# Shaping a minibinder against a bacterial DUF465 protein

A phenylalanine near the C-terminus of the target, a bacterial DUF465 domain-containing protein, meets its binder in two ways: it lies against one of the binder's helices, and its backbone hydrogen-bonds to a binder loop. The binder is a 91-residue miniprotein. All the complexes here are computer models, and the outcomes are predictions drawn from them rather than measurements.

Target sequence: MSSDIDLRDPDWLLRRIHKFRQEVQHVEREYLELRTLLRDAEAALRAEPEDGEMRVRVHYLKGRMEDLERRHPWLVSGKAPEIAFWAPPAG

Starting binder: SEEEEEEEAAKQLARILQKYVDKLFEAISSGDEKKIPEILEEFKEEVLKVLRKHESPKLHYQLIAILDKSPMFGPIVERIREELEELERRQ

Predicted structure:
Amino acid sequence: MSSDIDLRDPDWLLRRIHKFRQEVQHVEREYLELRTLLRDAEAALRAEPEDGEMRVRVHYLKGRMEDLERRHPWLVSGKAPEIAFWAPPAG
Amino acid sequence: SEEEEEEEAAKQLARILQKYVDKLFEAISSGDEKKIPEILEEFKEEVLKVLRKHESPKLHYQLIAILDKSPMFGPIVERIREELEELERRQ
Repeated sequence: MSSDIDLRDPDWLLRRIHKFRQEVQHVEREYLELRTLLRDAEAALRAEPEDGEMRVRVHYLKGRMEDLERRHPWLVSGKAPEIAFWAPPAG
Repeated sequence: SEEEEEEEAAKQLARILQKYVDKLFEAISSGDEKKIPEILEEFKEEVLKVLRKHESPKLHYQLIAILDKSPMFGPIVERIREELEELERRQ
């Protein structure tokens, strides 16, 4: 079953950009949560450096964040990706 | 018939629109800014090819209404407007 675009729908593009923005926001929230958890885990590890379980948790959280950054490079650059749709093209 | 040809052209344009908007989302998500101008140029070429073959003012207006919602497509919208004005002058 194919989902055909109806050219009679002038809002089609806005809806697709909105859907993209929702995905961006979801990823941003996940990234911020991971940053908070990592900050807290690192602080706990500084207070108790011999905590092997916390050391494993820090490594795990760093891996999760690196994976998100690899899949969503715009997290590192700091530019909100959907802004491209609201500005004239470079040129 | 003219109506059948116009409907087929509308389907072609819808497919082109979906394809190139998806390519733009992919380039933006991957941080590949260099690809955006290339994708926009290819999109413009494919759209104009269909519009010139079928010479329908209705299809021009429909595309303008959709694309004018995002400044990213500003130059393409201007080109479609120019060709629509020329088409209507010829009748």

At the outset, the binder's first helix runs from target I5 and L7, past W12 and R16, to F20 and that C-terminal phenylalanine, F85. Helix 3 meets target L7, P10 and D11, and the following loop lies along target residues 84 to 88. Each candidate makes changes to the incumbent, the best binder so far, and is judged against it.

## Candidate 1: L24T/F25M/I28V

L24T/F25M/I28V is predicted to be strongly deleterious. In the incumbent, binder F25 and I28 together cover target F20 and F85, while binder L24 only grazes the latter. The variant cannot be placed reliably. Trimming neighboring hydrophobic side chains together may leave too little to hold this patch, but no single change can be blamed.

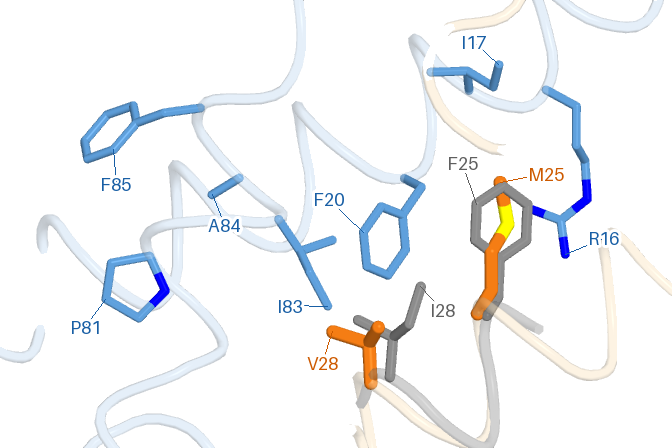
F25M and I28V near target F20, P81 and F85, with old side chains in gray, new ones in orange and target residues in blue. Here and below, any dashes link polar atoms that lie close in one sampled model; the text counts only contacts that most of the models share.

## Candidate 2: D22E/F25M

With D22E/F25M, the predicted effect is sharply negative. Binder D22 starts with a salt bridge to target R16, which binder F25 also touches. Both changes look conservative, yet the model finds no dependable arrangement, so there are no new contacts to explain the loss.

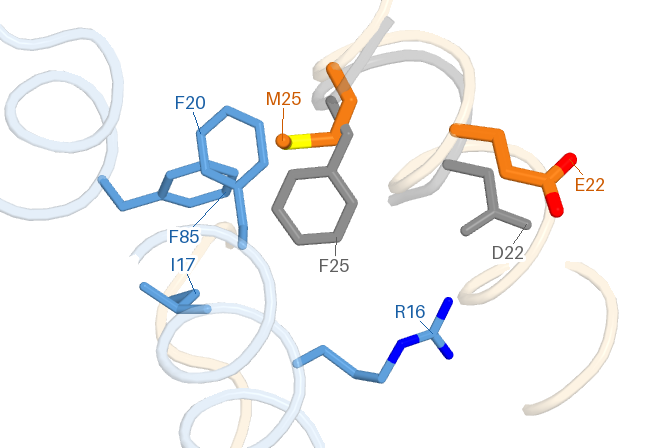
F25M and D22E, laid onto the earlier design's pose, beside target R16, I17, F20 and F85.

## Candidate 3: L67I/S70V

L67I/S70V is predicted to be neutral and is not adopted. Binder position 70 gives up its hydrogen bond to the target F85 backbone for nonpolar contact with target L13, I17 and F85. Binder M72 gains a backbone hydrogen bond to that same phenylalanine, so gains and losses may cancel. Position 67 stays marginal.

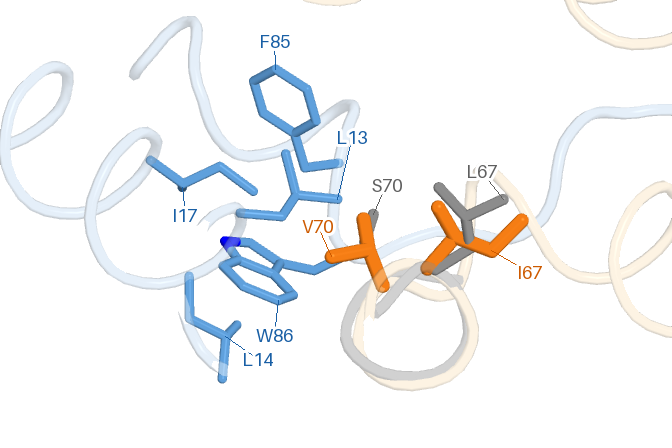
S70V and L67I with target L13, I17 and F85.

## Candidate 4: D22E/L63Y

The modelled interface deteriorates with D22E/L63Y. Binder E22 keeps the salt bridge to target R16, and the tyrosine engages target L7 more fully than leucine does. However, the binder shifts, parting its V21 from target L13 and its F25 from target F85. Accommodating the larger ring may cost packing elsewhere.

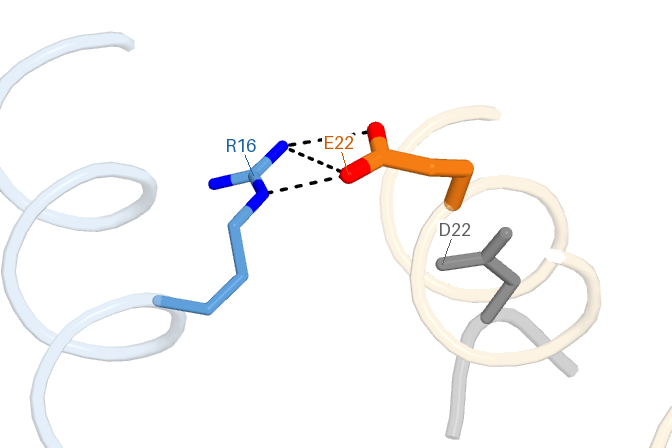
D22E opposite target R16.

## Candidate 5: F25M/S29M/F43M

F25M/S29M/F43M is predicted to improve binding and becomes the incumbent. Where binder S29 only skims the surface, M29 reaches target F20, V24 and W74. Binder M25 keeps the phenylalanine's partners. Position 43 has no lasting target contact either way, though nearby binder L40 now meets target P89.

Methionine's long, flexible side chain suits an aromatic patch, making position 29 a plausible source of the gain, although it is not isolated. F25M also appears in candidates 1 and 2, so its companions evidently matter.

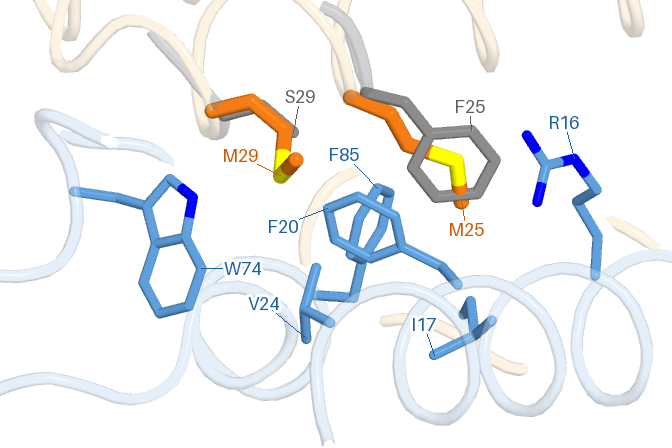
F25M and S29M among target R16, F20, V24, W74 and F85.

## Candidate 6: A10S/A65Y/P71L

A10S/A65Y/P71L is predicted to impair binding. Binder P71 lies along target W86, A87 and P88, whereas leucine retains only the tryptophan. Contacts with target P89 also vanish, as does binder K69's hydrogen bond. Binder Y65 gains target P10 and position 10 stays peripheral, but the added packing apparently cannot offset a loosened loop.

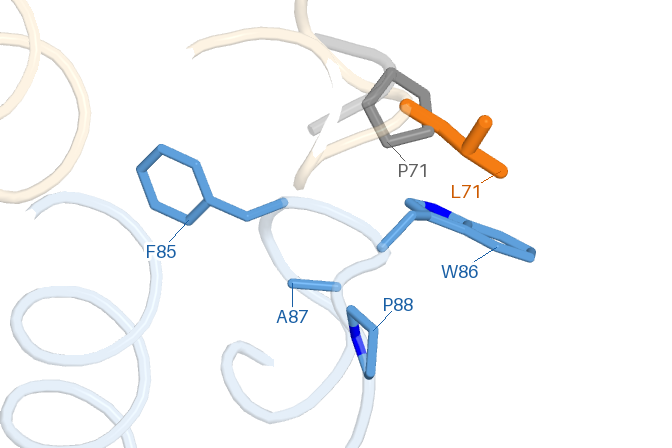
P71L alongside target F85, W86, A87 and P88.

## Candidate 7: Q18K/D22E

For Q18K/D22E the predicted effect is positive, and both changes are carried forward. Binder K18, like the glutamine before it, only brushes target S3 and W12, while binder E22 preserves the salt bridge to target R16. These nearly unchanged contacts do not explain the gain.

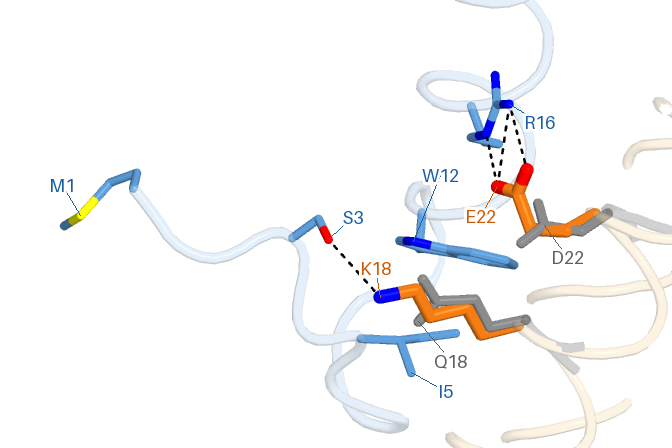
Q18K and D22E near target S3, I5, W12 and R16.

## Candidate 8: M29V/S70P

M29V/S70P is predicted to be deleterious. In the incumbent, binder M29 touches target F20, E23, V24, H72 and W74, and its backbone hydrogen-bonds to the last two. Valine keeps only the packing against target F20 and W74, suggesting that reach matters. Binder P70 adds nonpolar contacts but loses serine's hydrogen bond, and the loop releases target A87 and P88.

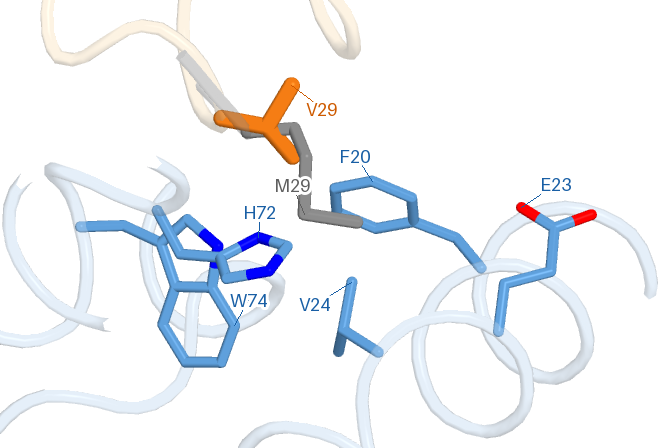
M29V facing target F20, E23, V24, H72 and W74.

## Candidate 9: K69T/F73W

With K69T/F73W, the modelled interface deteriorates severely. Binder K69 makes a salt bridge to target D11 and a hydrogen bond to the target P10 backbone; short, uncharged threonine makes neither. Binder W73 retains target L13 and F85, but binder M72 loses its backbone bond to target A87. Lost polar anchoring and extra bulk in the loop could both contribute.

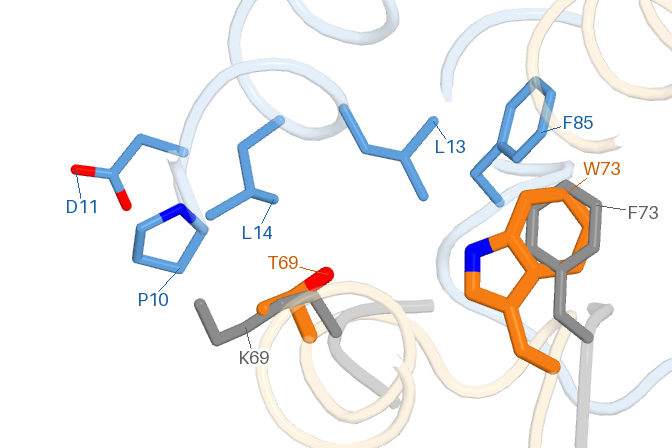
K69T and F73W with target P10, D11, L13 and F85.

## Candidate 10: A10M/A65I/F73L

A10M/A65I/F73L is predicted to impair binding greatly. Several contacts appear: binder M10 reaches target L7 and R8, binder I65 meets target P10, and binder E7 pairs with target R8. Yet leucine at 73 all but loses the phenylalanine's hold on target L13 and F85. That central packing may be worth more than additions at the rim.

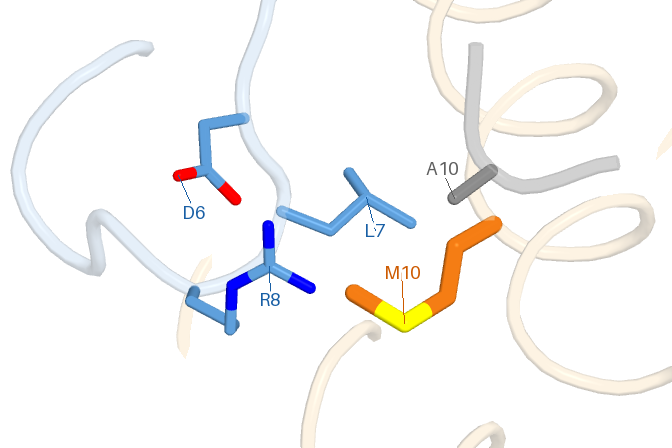
A10M beside target D6, L7 and R8.

## Candidate 11: E22Q/A65E/I66K

The predicted effect of E22Q/A65E/I66K is strongly negative, and no trustworthy complex emerges. Glutamine removes the charge facing target R16, glutamate adds one near target P10, and lysine replaces an isoleucine resting on target L7 and P10. Weakening an ion pair while charging a nonpolar contact is a plausible explanation.

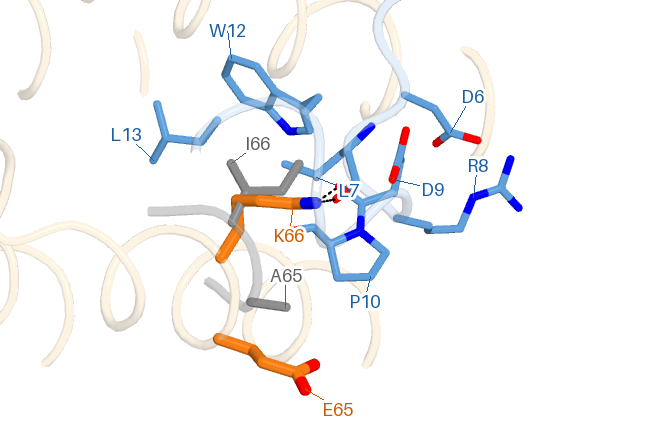
I66K and A65E near target L7, D9, P10 and W12.

## Candidate 12: K18E/I66R

K18E/I66R is predicted to be deleterious. Binder R66 hydrogen-bonds to the backbone of target D6, L7 and D9, but abandons isoleucine's contact with target P10. Binder K69 and M72 also lose hydrogen bonds. New polar bonds must repay the cost of shedding water, and these may not. The charge reversal at position 18, still only lightly in contact, could also matter.

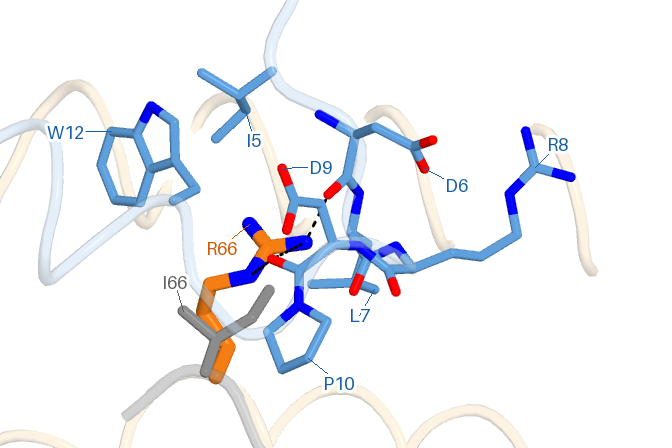
I66R against target D6, L7, D9, P10 and W12.

## Candidate 13: E22D/I28A

The modelled interface improves with E22D/I28A, giving a new incumbent. Position 22 returns to aspartate and still pairs with target R16. Binder I28 touches target F20, P81 and F85, while alanine touches only the proline. The contacts alone do not explain this improvement; perhaps a smaller residue lets the neighboring methionines settle more comfortably.

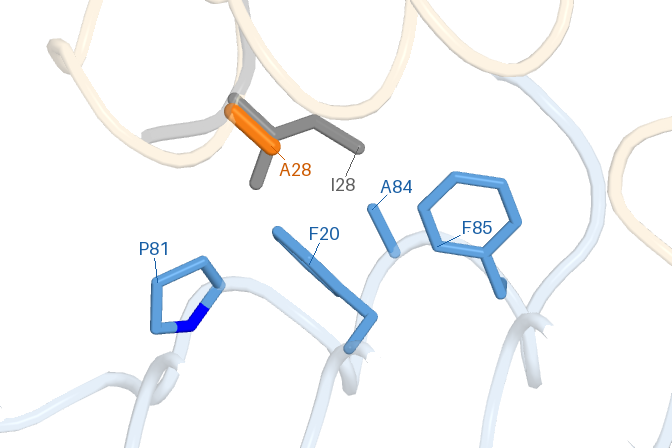
I28A with target F20, P81, A84 and F85.

## Candidate 14: A14S/L67I/P71I

A14S/L67I/P71I is predicted to impair binding. Binder S14 and I71 gain hydrogen bonds to the backbones of target I5 and W86, respectively, and position 67 remains marginal. But proline's contacts with target A87 and P88 disappear, and packing on target P81, F85 and P89 is lost elsewhere. As in candidate 6, the loop may need proline's rigid shape.

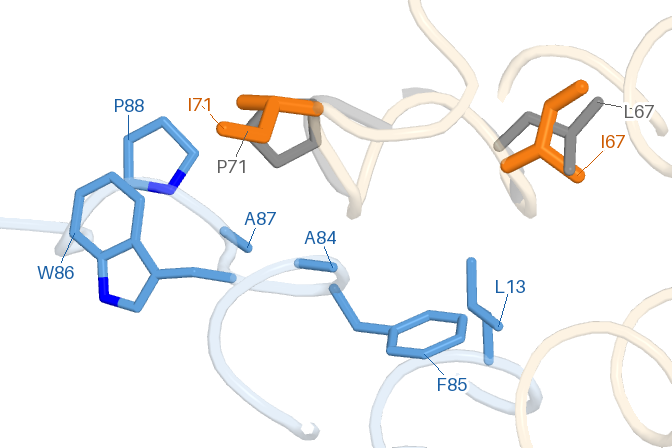
P71I and L67I near target L13, W86, A87 and P88.

## Candidate 15: D22E/L24T

D22E/L24T leaves predicted binding essentially unchanged, so the incumbent stays. Either acid at binder position 22 bridges to target R16, and threonine at 24 touches target F85 as leucine now does. Preserved contacts fit the neutral result, which also hints that Q18K is the more useful change in candidate 7.

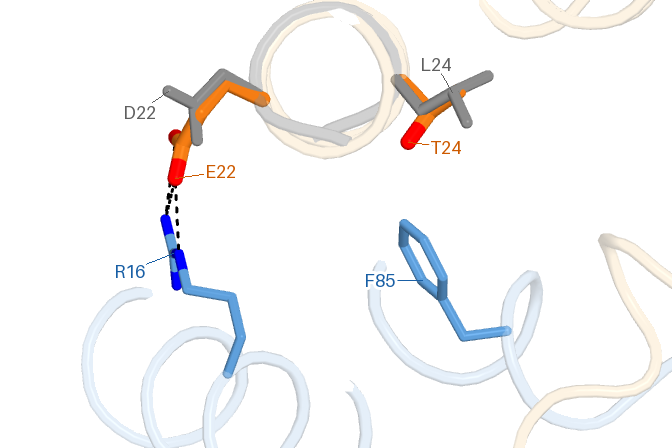
D22E and L24T opposite target R16 and F85.

## Candidate 16: M25F/Q62K

For M25F/Q62K, the predicted effect is negative. Both positions keep their partners: target R16, I17, F20 and F85 for position 25, and target L7 for 62. The losses lie farther off, in binder K69's hydrogen bond and binder P71's contacts with target A87 and P88. Either change might subtly alter how the binder sits.

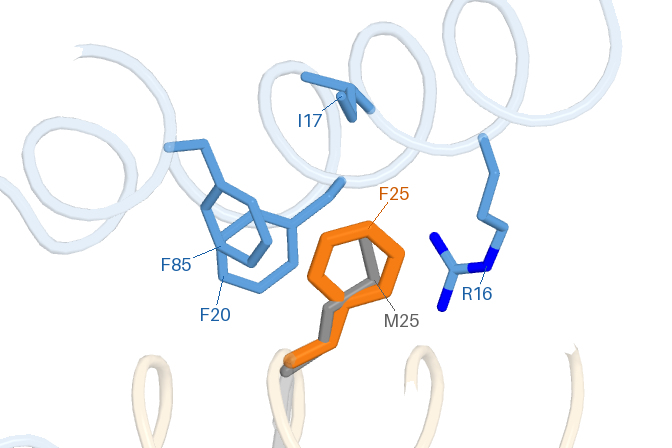
M25F amid target R16, I17, F20 and F85.

## Candidate 17: A10E/L13I/L67K

A10E/L13I/L67K is predicted to be highly deleterious. Binder positions 10 and 13 meet target L7 much as before, while lysine at 67 loses leucine's faint contact with target L13. Binder I66 comes away from target L7, and binder K69 loses its bond to target P10. Since isoleucine at 67 is tolerated in candidate 3, the charge may be unsettling helix 3.

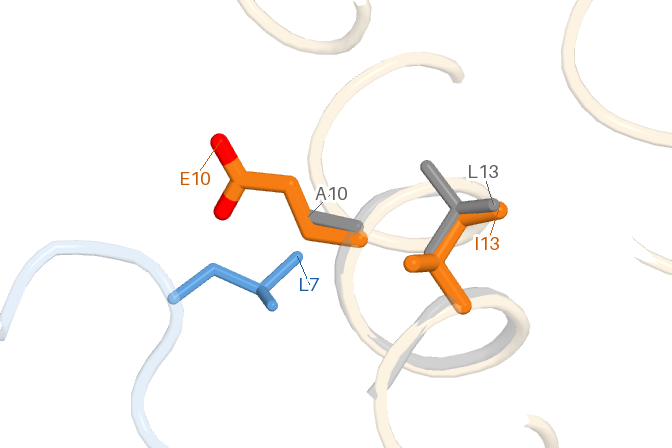
L13I and A10E beside target L7.

## Candidate 18: L24T/A28V

L24T/A28V is predicted to be neutral, and the incumbent stands. Binder T24 keeps target F85, and valine at 28 adds target F20 and A84 to alanine's contact with target P81. The extra packing brings no evident advantage in this pairing.

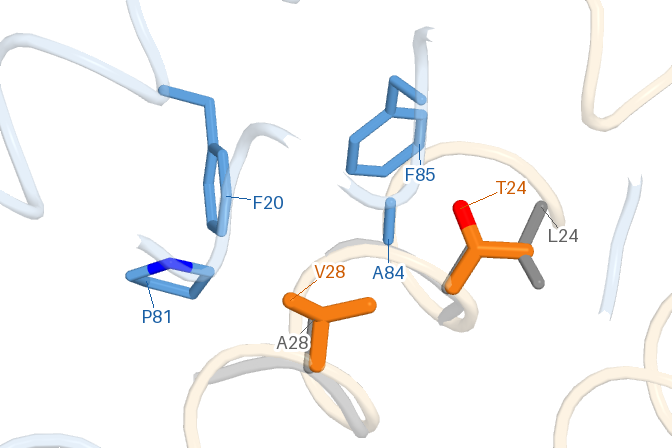
A28V and L24T with target F20, P81, A84 and F85.

## The final design

The best design is candidate 13, which differs from the start by Q18K/F25M/I28A/S29M/F43M. It is predicted to bind far better than the starting binder, and its interface is modelled with confidence.

Final binder: SEEEEEEEAAKQLARILKKYVDKLMEAAMSGDEKKIPEILEEMKEEVLKVLRKHESPKLHYQLIAILDKSPMFGPIVERIREELEELERRQ

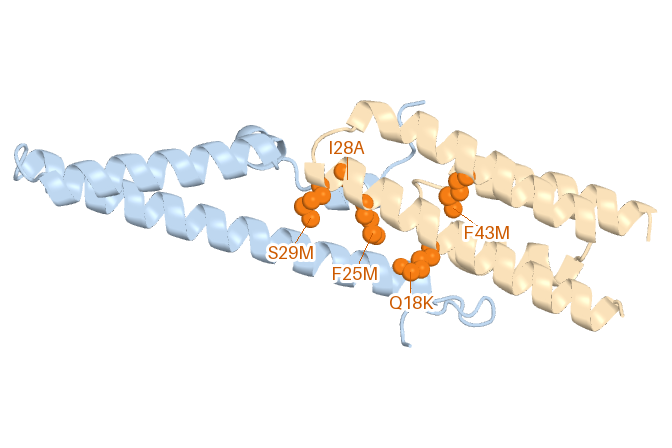
The whole final complex, with the target in pale blue, the binder in pale orange and side chains that differ from the start as orange spheres.

## What this target wants from a binder

On helix 1, the predictions favor flexible hydrophobic side chains: methionine at 25 against target I17, F20 and F85, and methionine at 29 reaching target V24 and W74. Beside them, alanine suffices at 28, with valine tolerated, and 24 accepts leucine or threonine. Either acid at 22 complements target R16. Lysine at 18 accompanies a gain, though its role is unclear.

On helix 3 and the loop, they favor nonpolar isoleucine at 66 against target L7 and P10, lysine at 69 for target D11, proline at 71 along target W86 to P88, and phenylalanine at 73 between target L13 and F85.

They disfavor charges at binder positions 66 and 67, shortening 29 or 69, and replacing binder P71 or F73. Because the changes come in groups, each preference is an inference. Across the candidates, the predictions favor preserving these central contacts over adding new ones at their expense.